# Mutating a nanobody against the antitoxin HigA

A methionine, with its flexible, sulfur-containing side chain, sits in a loop near the start of the antitoxin HigA from Rhodobacterales. Together with neighboring helices that carry leucines, tyrosines and acidic residues, it forms the site for the nanobody (VHH) explored here.

The target, possibly one domain of the full protein: MSLLEKPMHPGEVLKELYLDPLELGAIAFARRLGVPRTRIERLIKGTTGITPDTALRLARVFNTTPAYWVNLQTNYDMSVAAKEIDVSNIEPLIAA

The starting binder: QVQLVESGGGMVQPGGSLRLSCAASGFTFFVSKDSWVRRAPGKGPEWVSYIYSFTGRTIYADSVKGRFTISRDNAKNTLYLQMNSLKPEDTALYYCARLVIVNYLLRDYWGQGTQVTVSS

Computed backbone of the complex, before any changes:
């Protein structure tokens, strides 16, 4: 299966799979999206997440659905939370 | 799931050529970053080359530029490394790797490696 020990932030997905192959830096990409450069820089560094506003802009420029980017963010957040939150002591109200 | 299998390694004299293959099974992905990585005796892993699936852009380590060529055959789901003008320093275990989105998560898949030995 995957050799990665932890999930990669969606901003790293953006950088590794979209920006690097296009040879786009944060300044040029932010200009293309009509957002401040710092939004893109923080996203790539992994210090902020993909908001709905960002997801709509990414979907437009890369011809994806907005849900694609939202799902990347959601799955990242859930992977992090699952490592930090133990719910095994909670008894289900609905049987499996 | 994705499985990667390298082949094409062997022994060759300095100045010779080899072509490595990396057959992938499983889904073909529009957006991926495919790599060759090598590990020489007594050294850590060294990235050799990348290719991006959606643009076809290729990147090479300085030590192999002009001698190695990475390519993909999407119909066969296979990654290649053409290695020309081989040097003893190219002796290493060569791995292919694929970086791709599976279930909305970035995943990194690796083969088992194929040995390349360049010696007189």
């Amino acid at each position: 299966m995957s050799l990665l020990e932890k999930p990669m932030h969606p901003g790293e997905v953006l950088k590794e799979l979209y920006l690097d192959p296009l040879e786009l830096g944060a300044i040029a990409f932010a200009r293309r999206l009509g957002v401040p450069r710092t939004r893109i820089e923080r996203l790539i560094k992994g210090t902020t997440g993909i908001t709905p506003d960002t997801a709509l802009r990414l979907a437009r420029v890369f011809n994806t659905t907005p849900a694609y980017w939202v799902n990347l963010q959601t799955n990242y957040d859930m992977s992090v939370a699952a490592k930090e939150i133990d719910v095994s002591n909670i008894e289900p109200l609905i049987a499996a | 799931q994705v499985q990667l299998v390298e082949s094409g390694g062997g022994m060759v004299q300095p100045g010779g050529s080899l072509r490595l293959s990396c057959a992938a099974s499983g889904f073909t992905f529009f957006v991926s970053k495919d790599s060759w990585v090598r590990r020489a005796p007594g050294k850590g892993p060294e990235w050799v080359s990348y290719i991006y699936s959606f643009t076809g852009r290729t990147i090479y380590a300085d030590s192999v530029k002009g001698r190695f060529t990475i390519s993909r055959d999407n119909a066969k789901n296979t990654l290649y490394l053409q290695m020309n003008s081989l040097k003893p320093e190219d002796t290493a275990l060569y791995y292919c790797a694929r970086l791709v989105i599976v279930n909305y998560l970035l995943r990194d898949y690796w083969g088992q490696g194929t040995q390349v030995t360049v010696s007189s």

All structures and binding effects here are computed estimates, and it would take experiments to confirm them. Residues are numbered sequentially along each chain, without an antibody numbering scheme. Every mutation is in the binder, whose binding loops are CDR1, CDR2 and CDR3, and each variant is built on and compared with the best design so far.

## Y104L

In CDR3, Y104 rests against the target's Y68, N71 and L72. Can leucine stand in for this aromatic ring?

Result: Predicted affinity decreases, and the starting design stays. The variant cannot be placed reliably on the target, so we can only infer that a broad ring suits this helical surface better.

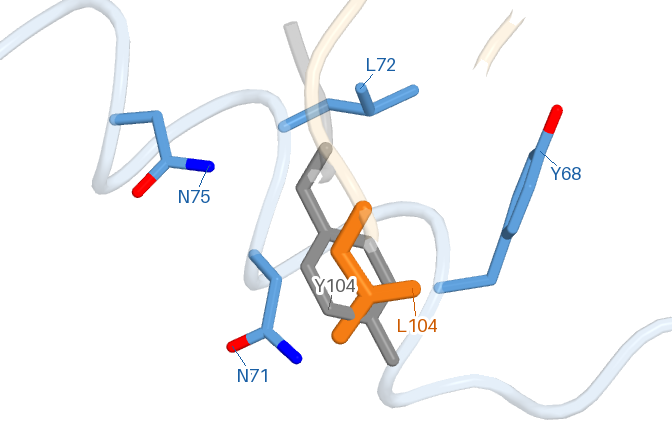
Y104L beside target Y68, N71, L72 and N75, with the old side chain gray, the new one orange and target residues blue. Throughout, dashed lines are the polar contacts of just the one model drawn; some don't hold up in repeat predictions, and the text doesn't count them.

## Y109I

Y109, also in CDR3, makes no consistent contact with HigA. What happens when it becomes isoleucine?

Result: The variant is superior by the score, and Y109I is carried forward. I109 has no regular partner either, but contacts shift elsewhere. Binder L99, I101 and L106 pick up target L17, Y68 and E12, respectively, while binder T55 leaves target L22 and binder R57 leaves target P21. The benefit is probably indirect, perhaps through the way CDR3 sits.

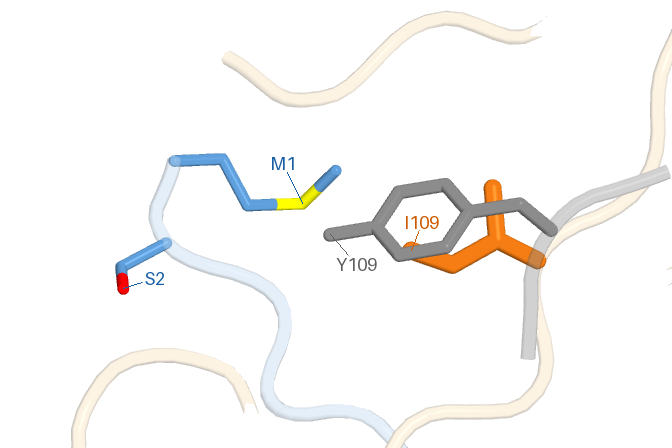
Y109I, shown with target M1 and S2.

## V31I, F54L and L106A

V31 in CDR1 touches target L17 and Y18, F54 in CDR2 touches target L22, and L106 in CDR3 meets target M8, E12 and V13. How does resizing all three nonpolar side chains play out?

Result: Predicted affinity increases, making this the best design so far. I31 keeps the same partners, L54 covers target Y18, P21 and L22, and A106 retains only M8. Binder T55 gains a hydrogen bond to the target's P21 backbone, and the backbone of binder Y104 gains one to target N75, though some packing against target Y68 and L72 disappears. The overall fit may be better, but no single mutation can take the credit.

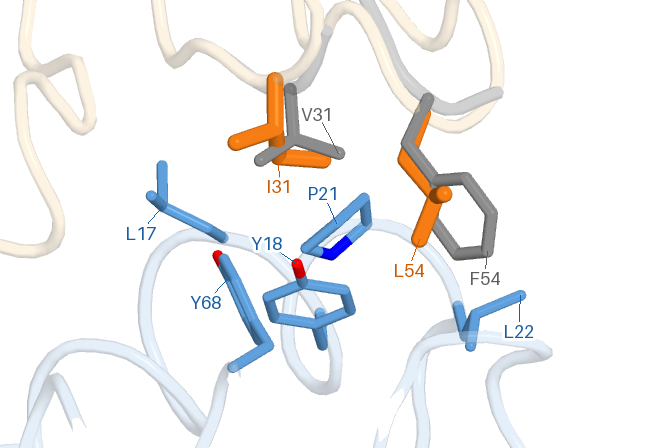
F54L and V31I with target L17, Y18, P21, L22 and Y68.

## Y104L in the new background

Binder Y104 now lies against target Y68 and N71, with its backbone hydrogen-bonded to N75. How does leucine fare in this setting?

Result: It is inferior by the score, so tyrosine stays. L104 keeps those same contacts, although binder T55 loses its hydrogen bond to target P21. The local contacts don't explain the drop, but both backgrounds point to a preference for the ring.

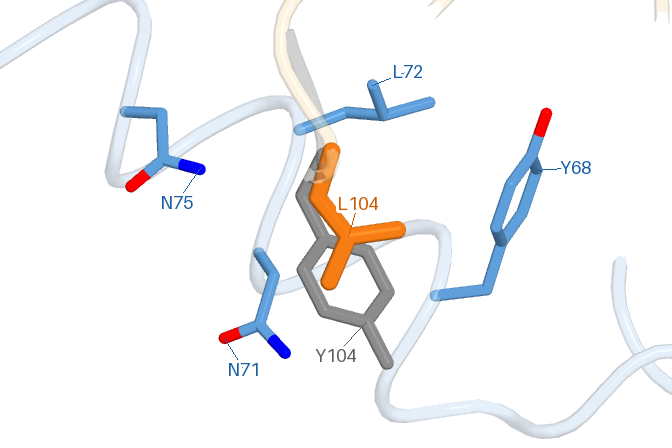
Y104L with target Y68, N71, L72 and N75.

## S32L

S32 in CDR1 only grazes target L17. What does a larger, hydrophobic leucine do here?

Result: Predicted affinity decreases sharply, and S32 is retained. No dependable bound structure emerges. Leucine may be too bulky for this spot, or it may change the shape of the loop.

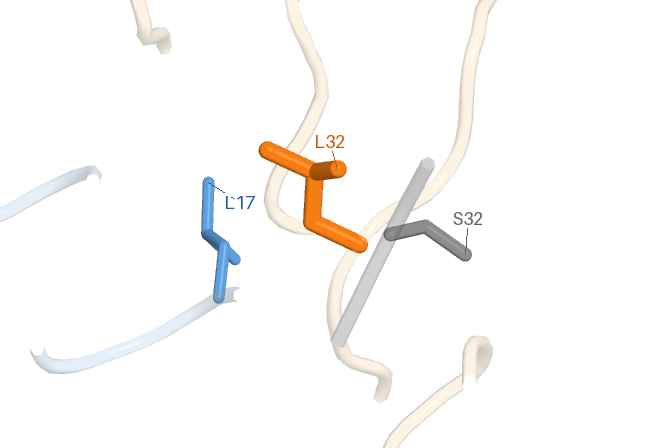
S32L next to target L17.

## S32T

Threonine keeps the hydroxyl of binder S32 and adds a methyl group. Does that matter for its glancing contact with target L17?

Result: Predicted affinity is essentially unchanged, and serine stays. T32 brushes L17 just as lightly, which suggests that the position accepts a small polar residue without contributing much packing.

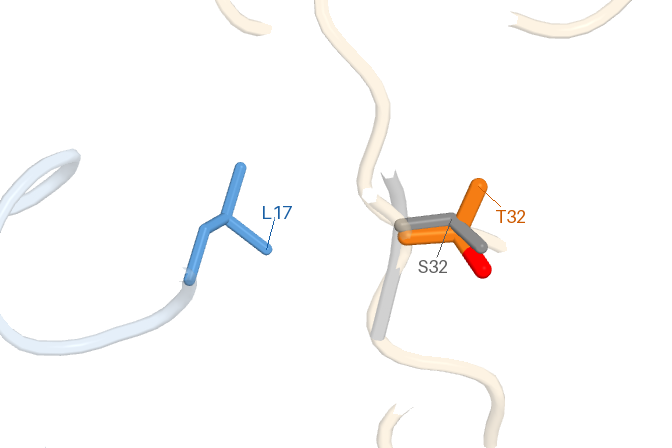
S32T next to target L17.

## I31Y, S32V and K33H

Along CDR1, I31 contacts target L17 and Y18, S32 skims L17, and K33 forms a salt bridge with target E16. What follows from replacing the whole stretch?

Result: The variant is far inferior by the score and is dropped. Its position on HigA is uncertain. Histidine is shorter than lysine and mostly uncharged, so a lost salt bridge is plausible, but crowding at 31 or 32 could also be responsible.

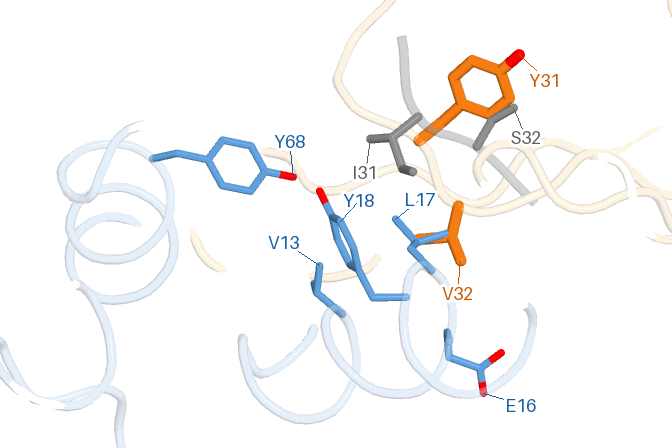
I31Y and S32V, with the variant overlaid on the earlier design's pose, near target V13, E16, L17, Y18 and Y68.

## D108Y

The acidic D108 in CDR3 makes only faint contact with target L4. How does an uncharged aromatic residue compare?

Result: Predicted affinity increases, and D108Y joins the best design so far. Y108 settles against target M8, binder L105 reaches target P7, and binder A106 forms a backbone-to-backbone hydrogen bond with M8. In exchange, the hydrogen bonds from binder T55 and Y104 go, as does the contact of binder I101 with target V13. Aromatic rings pair well with methionine, and this one may help seat CDR3 along the target's loop.

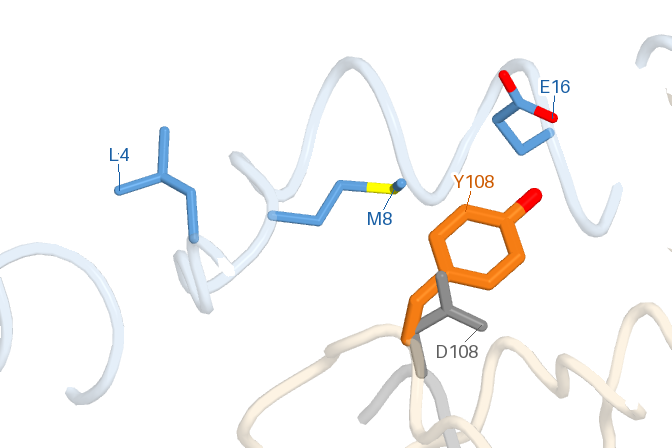
D108Y with target L4, M8 and E16.

## L105Y

Binder L105 now touches both P7 in the target's loop and N75 in a helix. What changes with tyrosine?

Result: The variant is inferior by the score, and leucine stays. Y105 keeps N75 but loses P7, and binder A106 loses its hydrogen bond to target M8. The contacts given up with D108Y return, apparently without making up for the reduced contact with the loop.

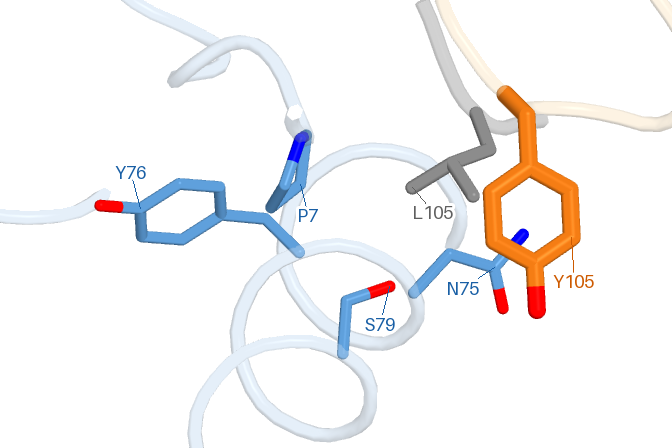
L105Y with target P7, N75, Y76 and S79.

## R57N

R57 in CDR2 donates a hydrogen bond to the backbone of target D20 and leans on E23. Can the shorter, neutral asparagine take its place?

Result: The two designs are about level by the score, and R57 remains. N57 loses both interactions and merely brushes target P21, so the arginine's contacts seem to add little.

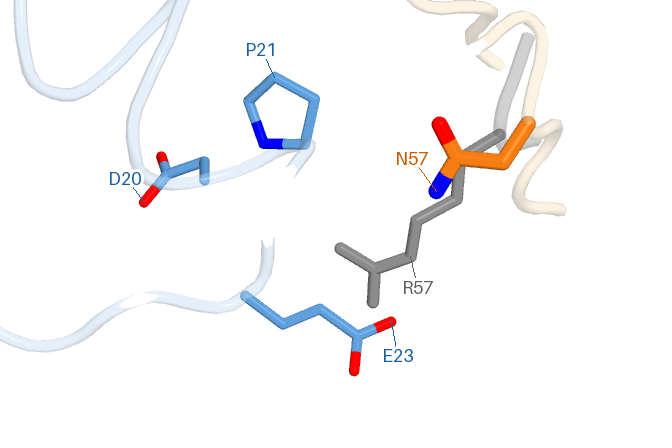
R57N with target D20, P21 and E23.

## R57Y

Binder R57 still meets target D20 and E23. Does an aromatic ring in its place make a difference?

Result: Predicted affinity holds steady, and the mutation is not adopted. Y57 has just a marginal contact with E23. Perhaps water competes well for these polar groups, leaving little net gain from pairing them.

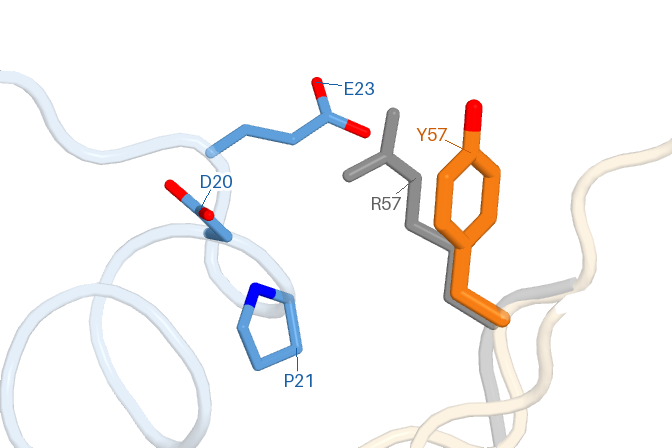
R57Y with target D20, P21 and E23.

## A106W

Binder A106 meets target M8 through a hydrogen bond between their backbones. What happens when its methyl group gives way to tryptophan's double ring?

Result: Predicted affinity decreases steeply, so alanine stays. W106 keeps the backbone bond, touches target M8, V13, L17 and L72, and hydrogen-bonds to Y68. Binder L105 and Y108 also gain contacts. However, binder I101 loses target L17 and L72, and binder L99 loses target E16. The tryptophan appears to displace existing packing, so added contacts need not mean a better fit.

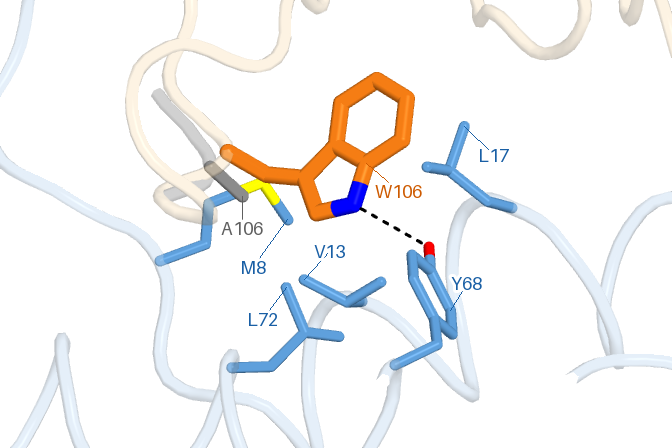
A106W among target M8, V13, L17, Y68 and L72.

## L105I

Binder L105 spans target P7 and N75. Isoleucine is the same size but branches closer to the backbone. Are the two interchangeable?

Result: Isoleucine is inferior by the score and is set aside. I105 holds N75 and loses P7, while binder T55 and Y104 regain their hydrogen bonds. Tyrosine also loses P7, suggesting that leucine's shape is what lets it reach both partners.

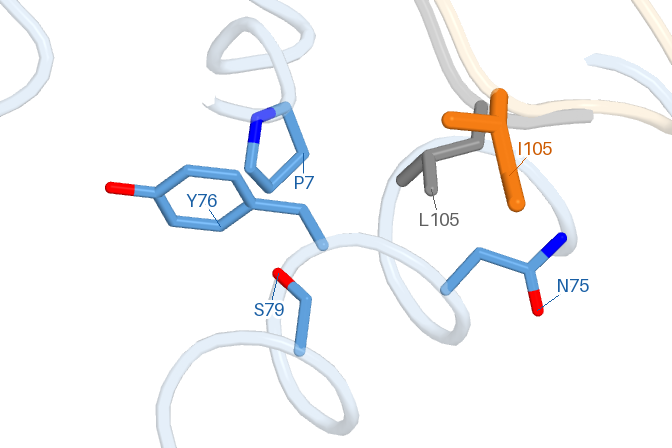
L105I with target P7, N75, Y76 and S79.

## T55S

T55 in CDR2 sits against target P21. What is the effect of removing its methyl group?

Result: Predicted affinity decreases, and threonine is kept. S55 still touches P21 and adds a hydrogen bond to its backbone, and binder R57 now reaches P21 too. These contacts do not account for the outcome, though threonine's branching might help steady the loop.

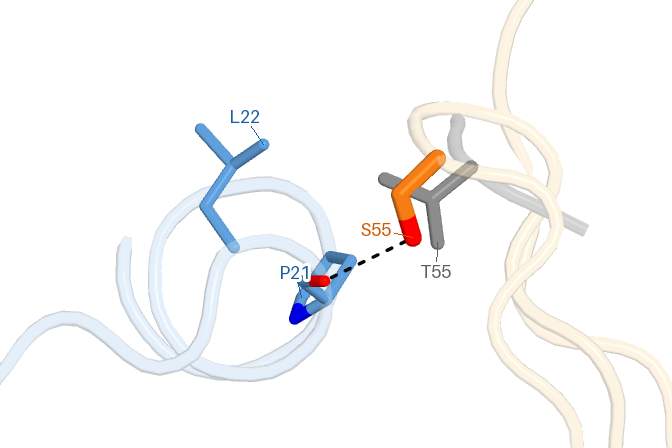
T55S beside target P21 and L22.

## F29S, V100G and I101V

Binder F29 in CDR1 and V100 in CDR3 have no lasting contact with HigA, whereas I101 nestles among target L17, Y68 and L72. How does the design respond when all three shrink?

Result: This variant is inferior by the score and goes no further. V101 scarcely reaches its partners. Binder L105 loses target P7, and binder A106 trades its hydrogen bond with target M8 for simple packing, although binder Y104 regains its bond to target N75. Looser packing at 101 is one possible cause, and extra flexibility from glycine is another, but the mutations cannot be separated.

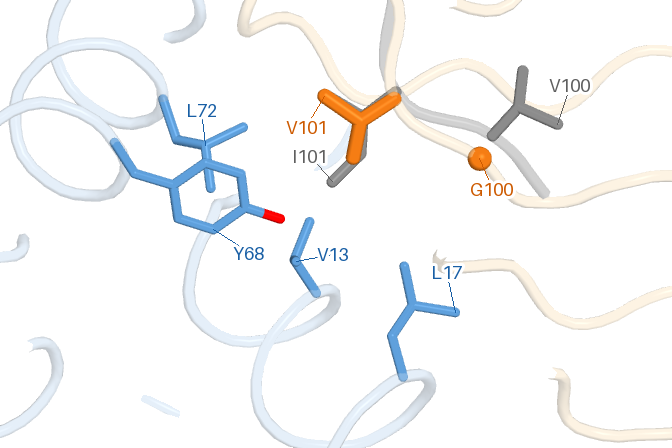
I101V and V100G with target V13, L17, Y68 and L72.

## I31V

Binder I31 lies against target L17 and Y18. What if it returns to the original valine?

Result: There is no appreciable change in predicted affinity, and I31 stays. V31 touches the same pair. This hints that the earlier gain from V31I, F54L and L106A owes more to one or both of the other mutations.

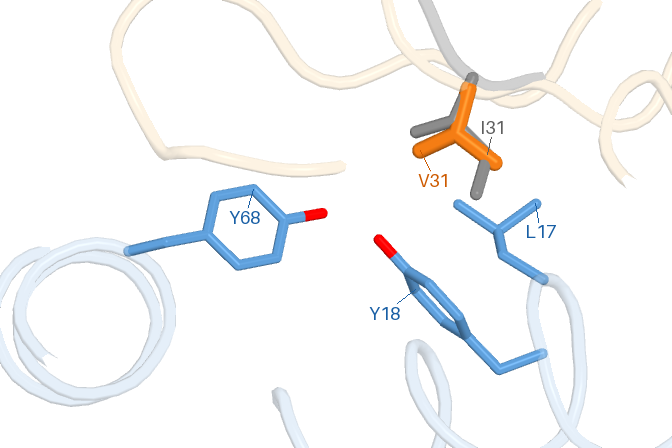
I31V with target L17, Y18 and Y68.

## V100G, I101V and L105V

In CDR3, V100 has no consistent partner, I101 meets target L17, Y68 and L72, and L105 meets target P7 and N75. What do smaller residues do across this set?

Result: Predicted affinity decreases, and none of the mutations is kept. G100 grazes L17, V101 loses L17, and V105 loses P7. The backbone hydrogen bonds of binder N103 to target N75 and binder A106 to target M8 disappear, along with the contact between binder Y108 and M8. Binder Y104 bonds to N75 and A106 rests on M8 instead. The loop probably fits less snugly, though no one mutation can be blamed.

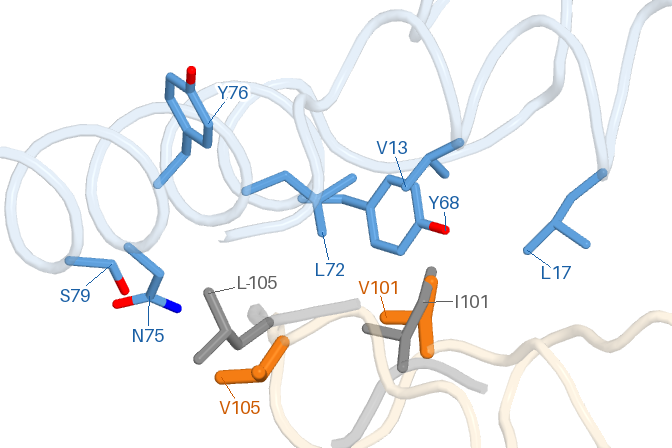
I101V and L105V with target residues including L17, Y68, L72 and N75.

## A106V

Binder A106 pairs its backbone with that of target M8. How does valine, a modest step up in size, compare?

Result: Valine is far inferior by the score, and alanine remains. V106 touches M8 without the backbone bond, and binder L105 loses target P7, while binder R57 and Y104 gain contacts. Since tryptophan keeps that bond and also fares badly, limited room is the likelier shared explanation.

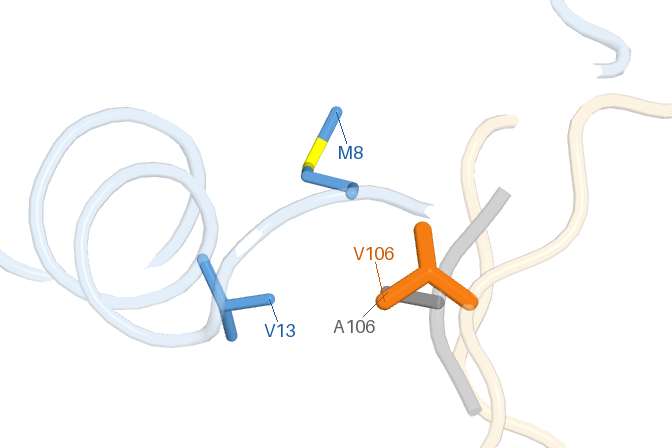
A106V beside target M8 and V13.

## The design with V31I, F54L, L106A, D108Y and Y109I

The best design overall is the one reached with D108Y. It carries these five mutations, is far superior to the start by the score, and has a confidently predicted interface.

Its sequence: QVQLVESGGGMVQPGGSLRLSCAASGFTFFISKDSWVRRAPGKGPEWVSYIYSLTGRTIYADSVKGRFTISRDNAKNTLYLQMNSLKPEDTALYYCARLVIVNYLARYIWGQGTQVTVSS

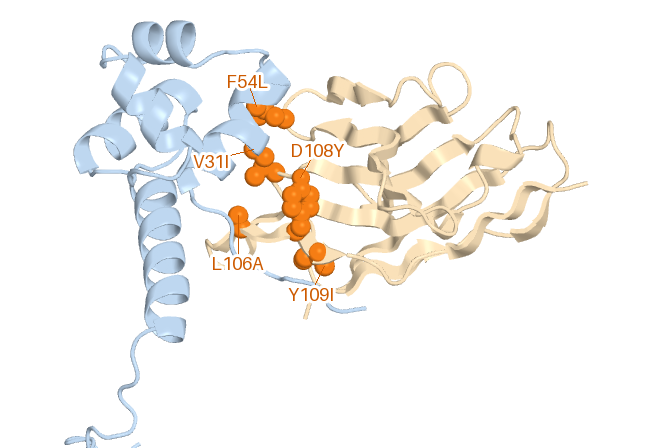
The final complex, with the target pale blue, the binder pale orange and side chains that differ from the start shown as orange spheres.

## What HigA wants from a binder

The predictions favor closely fitted nonpolar side chains over the target's helices. Binder position 31 takes isoleucine or valine against target L17 and Y18, while binder L54 covers target Y18, P21 and L22. Binder L99 and I101 meet at target L17, and tyrosine is preferred to leucine at binder position 104, against target Y68, N71 and L72. Binder K33 adds a salt bridge to target E16, though its contribution is never tested alone.

Along the target's P7 and M8, the favored binder pattern is leucine at 105, a small alanine at 106 that lets the backbones pair, and tyrosine over aspartate at 108. Elsewhere in the binder, the predictions prefer threonine to serine at 55 and isoleucine to tyrosine at 109, while position 57 tolerates quite different residues.

The changes to avoid in the binder, judging by predicted affinity, are extra bulk at 32 or 106, a different shape at 105, wholesale replacement of 31 to 33, and shrinking several CDR3 side chains at once.